# Mutating a nanobody against a Streptomyces HIT protein

The target is a histidine triad (HIT) family protein from Streptomyces.

Target sequence: MTQRSPMECRRAAGLLPDRLMPDCPFCEINLGRAPATFVHEWSDAIAIVPLDPVVEGHTLVISKTHVTDFVTDPAVSASVMKRAAELAGDFPAGAMNLITSRGRAATQSVFHLHVHLVPRAENDGLALPWPTGRTEPTATPRRR

Starting nanobody, numbered sequentially: EVQLVESGGGLVQAGGSLRLSCVASGIAVSDQTLAWYRQPPGNERDWVATIRRKSTSYADSVKGRFTVSRDNAKNTLYLQMNSLEPEDTATYYCWDFLNNIWGQGTLVTVSS

Structure prediction before any mutation:
Amino acid sequence: MTQRSPMECRRAAGLLPDRLMPDCPFCEINLGRAPATFVHEWSDAIAIVPLDPVVEGHTLVISKTHVTDFVTDPAVSASVMKRAAELAGDFPAGAMNLITSRGRAATQSVFHLHVHLVPRAENDGLALPWPTGRTEPTATPRRR
Amino acid sequence: EVQLVESGGGLVQAGGSLRLSCVASGIAVSDQTLAWYRQPPGNERDWVATIRRKSTSYADSVKGRFTVSRDNAKNTLYLQMNSLEPEDTATYYCWDFLNNIWGQGTLVTVSS
């Protein structure tokens, strides 16, 4: 009977990816070295509840492979998008944003690829990168 | 209103088995992502297992010993726990992920 540590079990099962960063909070979660509120685990990604959820059902889908953002390795980004869509398919029918950010100016604070699943409702008060209350794309066209 | 009520906890000897139940109201268990968590005495809640519409996943510490399932006719989520160890001693909670509703918990004590 094996009494392997969580990291030894993951390595033996092929669950540890090729790229890990020891100072990355999401890598620490993937390694079993930091706690998180898990929703689900796949071979290539995890789903967790963020520390400060903005709505019920707010979920992070996080690559197991450490890549900085959705541009760094498109194949890893494709796998994360697939897993996010699979999980989102279990949500009740309704509006949702899927959001991922690249760079500090886009509010990225953890430089390890993750996507936000954010359930939306009318008048939920959540901000988007464009102004709220904008009714039409043609409202107030720019003048020359 | 969504409610979750756990039951089936108790005292069991190491190596034994126990089945926990979580009866749901206000949701259909067949449609929801539901999870089991446990809180050992003096510790934080730990993820145990998740059941989704067509998939399950387990924490490494319980793989091969615990099985999550549901009975749609009874609207009940189950956790079958086999080969119990003293380290499995905890209050066990079921969780409706999308509604963020927890049950009140059921205590499992595994004696050596």

All structures and outcomes here are computed predictions, plausible but unconfirmed by measurement.

## R52->G + L98->D

Binder R52, in CDR2, hydrogen-bonds to target H40 and forms a salt bridge with target D90. Binder L98, in CDR3, rests against target F91 and P92. The pair of mutations is predicted to be tolerated, without gain, so the starting design remains the incumbent.

G52 gives up the arginine's bonds, and D98 keeps only the P92 contact. New hydrogen bonds from binder R53, K54 and S55 to target D90 and F91 may compensate.

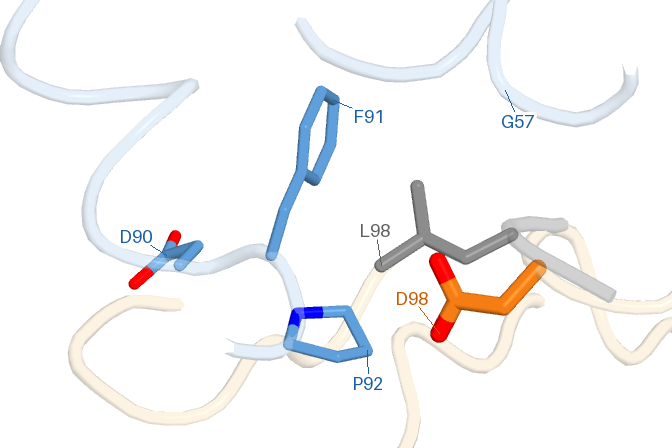
L98->D beside target D90, F91 and P92, with the old side chain gray, the new one orange and target residues blue. Throughout, dashed lines are the polar contacts of just the one model drawn; the text follows the consensus of the predictions, so the two can differ.

## S55->T + T56->A

Binder S55 hydrogen-bonds to target H40, which binder T56 only grazes. The variant is far inferior by the score and is discarded. It cannot be placed reliably on the target, so crowding by threonine's extra methyl group is only a guess.

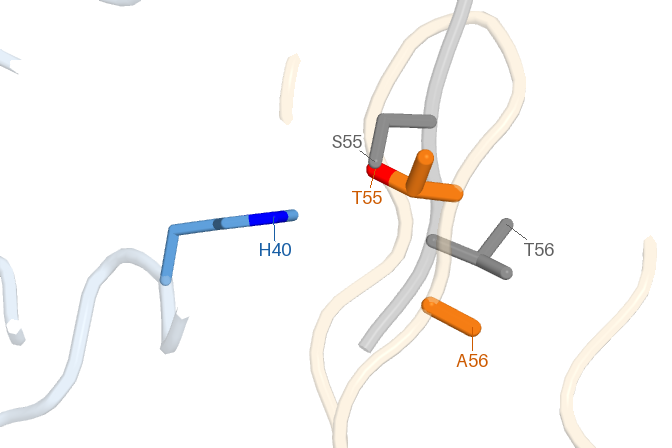
S55->T + T56->A near target H40.

## W95->M + N100->R

Binder W95 covers target T37, V39 and V49, while binder N100 lies at the edge of target E56. The modelled interaction gets much weaker, and the incumbent stands. No dependable pose emerges. Flexible methionine may replace a broad ring poorly, though the arginine could also be responsible.

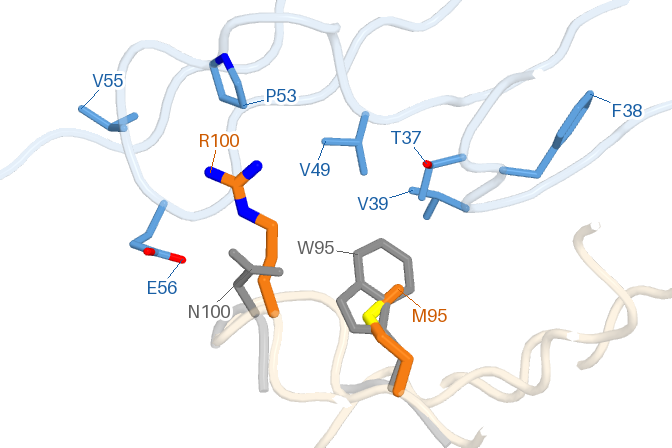
W95->M + N100->R with target T37, V39, V49 and E56.

## T50->E + R53->T

Binder T50 touches target V39 and hydrogen-bonds to its backbone; binder R53 leans on target D90. These mutations are expected to hurt badly and are dropped. The resulting geometry is uncertain, but glutamate may be too long to preserve threonine's close backbone bond.

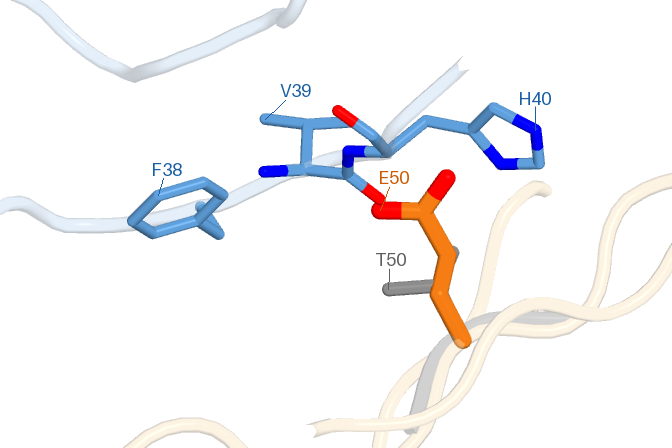
T50->E superimposed on the incumbent's pose, by target F38, V39 and H40.

## R52->L + S55->D

Binder R52 links target H40 and D90, and binder S55 also bonds to H40. This combination is predicted to strengthen binding and becomes the incumbent.

L52 lies against H40 and D90, while D55 keeps the histidine hydrogen bond and adds packing. Target D90 now forms a salt bridge with binder R53 and a hydrogen bond with binder T33. Neighbours thus seem to take over the arginine's polar role, although neither mutation can be credited alone.

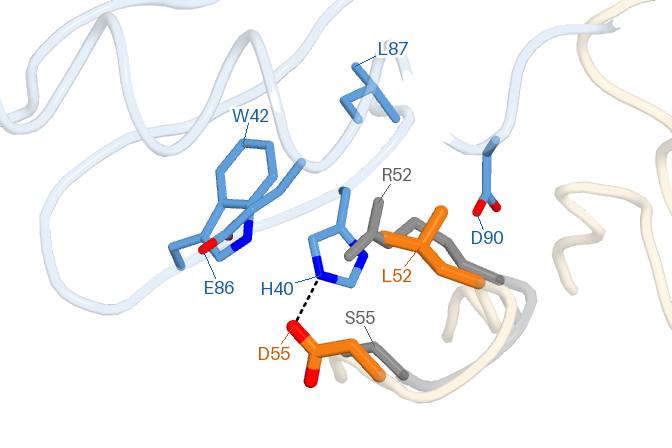
R52->L + S55->D among target H40, W42, L87 and D90.

## D55->E + F97->R

Binder D55 bonds to target H40, and binder F97 nestles against target V39, G57 and F91. The change is predicted to be severely damaging and is rejected. There is no trustworthy pose to inspect, but putting charged arginine into a largely nonpolar patch is probably costly.

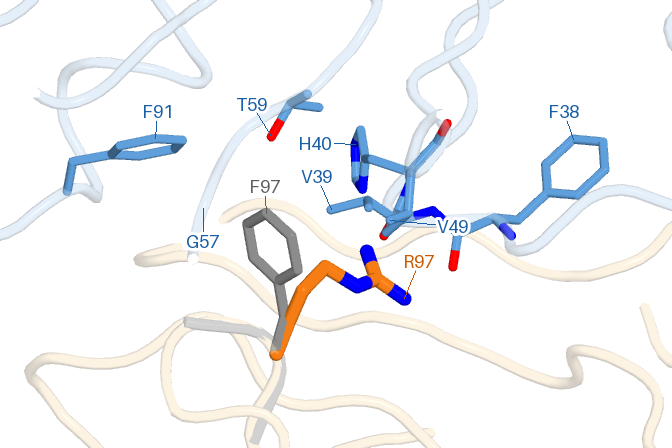
F97->R superimposed on the incumbent's pose, by target V39, G57 and F91.

## D31->S + L98->V

Binder D31, in CDR1, scarcely reaches target D90; binder L98 contacts target F91 and P92. The variant is superior by the score, and both mutations carry forward.

S31 stays peripheral, while V98 touches D90 as well as F91 and P92. Binder D60 gains a salt bridge to target R10, and binder N100 a hydrogen bond to target E56, though binder L52 and W95 lose some packing. Removing a negative charge near D90 may help, as may a shorter side chain that lets CDR3 resettle.

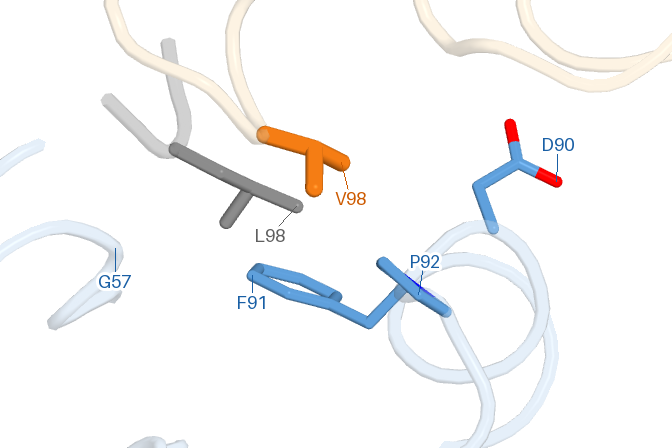
L98->V beside target D90, F91 and P92.

## D55->E + Y58->F

Binder D55 engages target H40, whereas binder Y58 only brushes target E41. The modelled interaction gets weaker, so the incumbent is kept.

E55 still touches H40 but hydrogen-bonds to target W42 instead, and its charge approaches target E86. F58 remains marginal. Repulsion and the lost histidine bond are plausible causes, though the missing tyrosine hydroxyl could contribute.

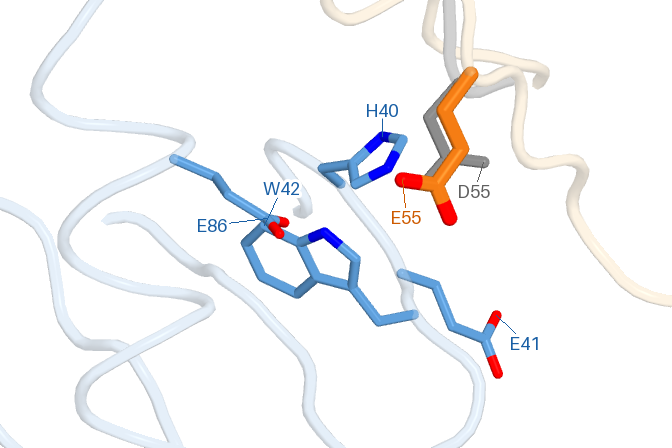
D55->E with target H40, W42 and E86.

## S31->T + S57->T

Binder S31 hardly meets target D90, but binder S57 hydrogen-bonds to target H40 and the backbone of target E41. The variant is far inferior by the score and is set aside. No reliable complex results. Because S57 is the more engaged serine, added bulk there is the likelier problem.

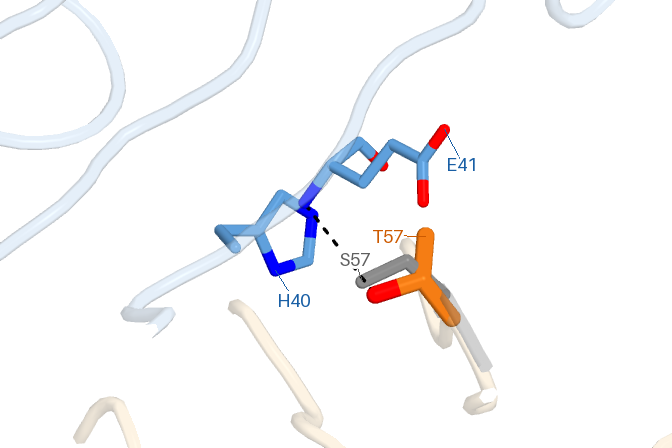
S57->T beside target H40 and E41.

## S57->R + F97->P

Binder S57 bridges target H40 and E41, while binder F97 now contacts target V39, T59, L87 and F91. The pair is predicted to weaken binding greatly and is dropped. Its placement is unresolved. Arginine may overfill the serine's site, while proline removes an aromatic ring and may distort CDR3.

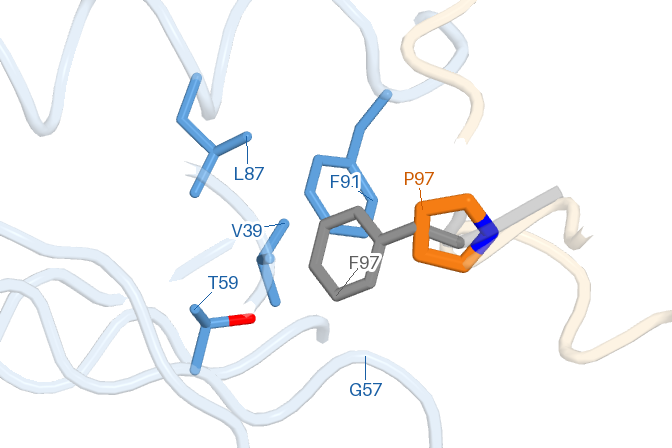
F97->P superimposed on the incumbent's pose, by target V39, T59, L87 and F91.

## T33->I + V98->T

Binder T33, in CDR1, touches target L87 and hydrogen-bonds to target D90. Binder V98 contacts target D90, F91 and P92. The mutations are predicted to be advantageous, giving a new incumbent.

The pose shifts: I33 lies against D90 and F91, and T98 retains only P92. Binder R53 gains a backbone hydrogen bond to D90, and binder W47 and S57 add packing on target E41 and H40, respectively. The salt bridge to target R10 and some binder F97 contacts disappear. Isoleucine may supply nonpolar cover for F91 as position 98 withdraws, but the two effects cannot be separated.

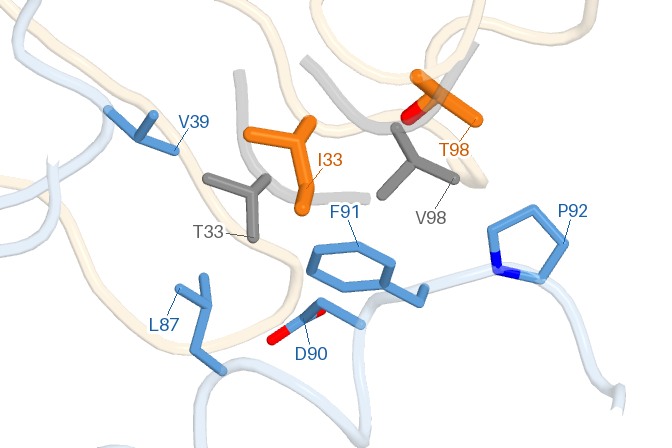
T33->I + V98->T with target L87, D90, F91 and P92.

## I33->V + W95->Q

Binder I33 meets target D90 and F91, and binder W95 covers target T37 and V49. The modelled interaction gets much weaker, and neither mutation is kept.

V33 preserves isoleucine's contacts and adds target L87, whereas Q95 makes no lasting contact. This points toward the loss of tryptophan packing as the main cost.

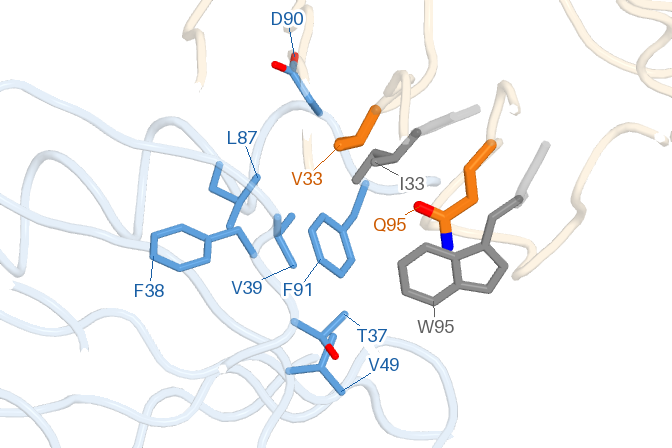
I33->V + W95->Q with target T37, V49, L87, D90 and F91.

## S57->D + W95->K

Binder S57 bonds to target H40 and E41; binder W95 sits over target T37 and V49. The substitutions are expected to hurt severely, leaving the incumbent in place. With no credible pose, the explanation rests on chemistry: aspartate may repel E41, and lysine brings charge to a mostly nonpolar contact.

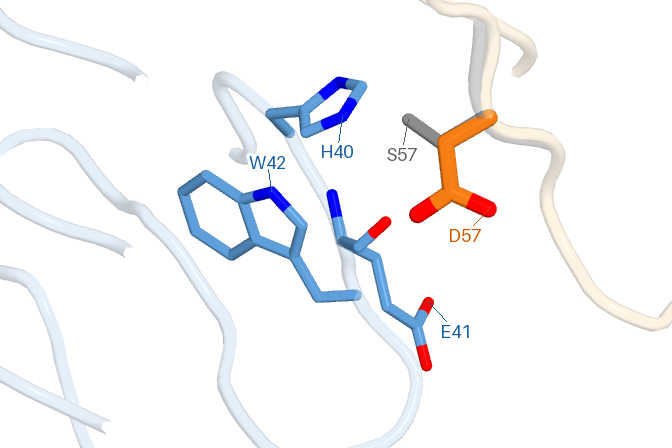
S57->D superimposed on the incumbent's pose, by target H40, E41 and W42.

## D55->Q + S57->Q

Binder D55 and S57 both hydrogen-bond to target H40. This variant is far inferior by the score and is discarded. Its contacts cannot be assigned with confidence, but glutamines may overshoot a histidine that short side chains already reach.

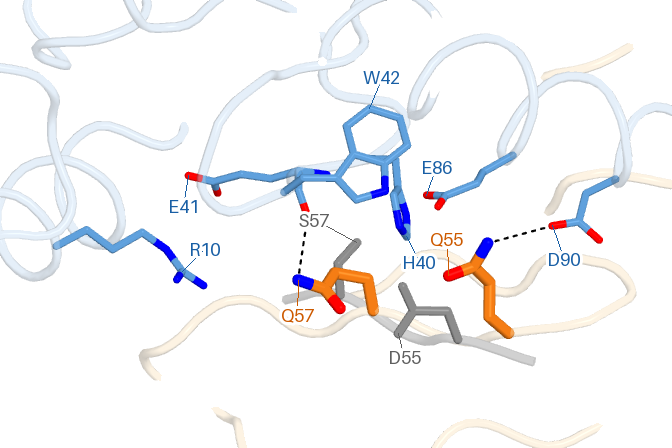
D55->Q + S57->Q around target H40, E41 and W42.

## T50->H + N100->R

Binder T50 bonds to the backbone of target V39 and touches target H40, while binder N100 rests on target E56. The pair is predicted to be highly damaging and is rejected. No convincing pose is found. Arginine might seem suited to E56, but it could be disruptive itself, or histidine may not fit threonine's space.

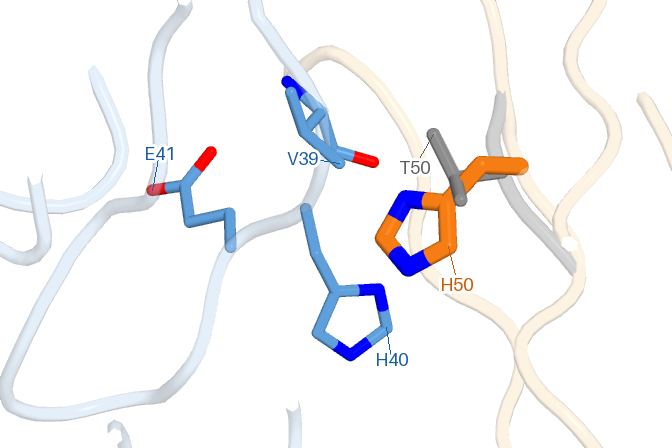
T50->H superimposed on the incumbent's pose, by target V39, H40 and E41.

## S31->D + T56->W

Binder S31 and T56 only skim target D90 and H40, respectively. The modelled interaction is essentially unchanged, and the incumbent stays.

Both new residues remain peripheral, although binder T50 loses its packing against H40. These positions probably accept charge or bulk because they lie outside the main contact surface.

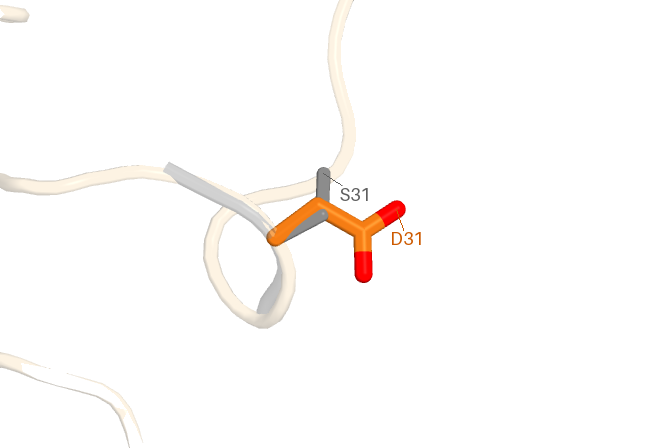
S31->D, with no target residue near enough to draw.

## What this target wants from a binder

The best design combines D31->S + T33->I + R52->L + S55->D + L98->T. It is far superior to the start by the score, and its interface is confidently predicted.

Final sequence: EVQLVESGGGLVQAGGSLRLSCVASGIAVSSQILAWYRQPPGNERDWVATILRKDTSYADSVKGRFTVSRDNAKNTLYLQMNSLEPEDTATYYCWDFTNNIWGQGTLVTVSS

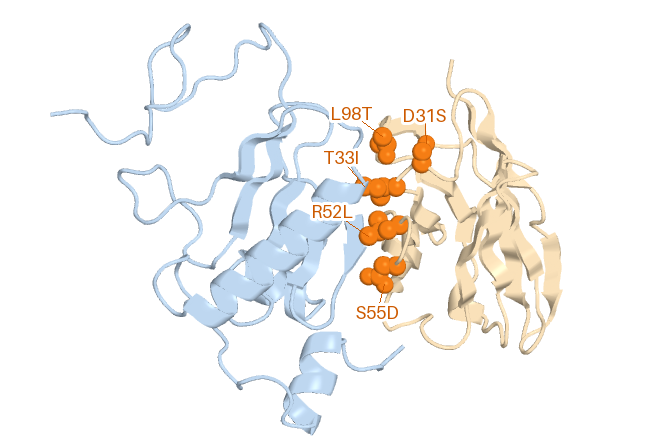
The final complex, with the target pale blue, the binder pale orange and side chains that differ from the start as orange spheres.

The predictions favor aromatic residues at binder 95 and 97, covering target T37, V39, V49 and F91. They also favor short polar residues along target V39 to E41: binder T50 and S57 bond to the backbone, while D55 and S57 hold target H40. Framework Y37 and W47 of the binder engage target F38, but are untested by mutation.

Around target L87 to P92, the preferred arrangement uses binder I33 and L52 for nonpolar packing, R53 for a salt bridge to target D90, and compact T98 against target P92. Binder positions 31, 56 and 98 appear more permissive.

The predictions disfavor replacing the binder's rings at 95 or 97, enlarging 50 or 57, and extending an acid from 55 toward target E86. Because every variant carries paired mutations, these preferences for individual positions remain inferences.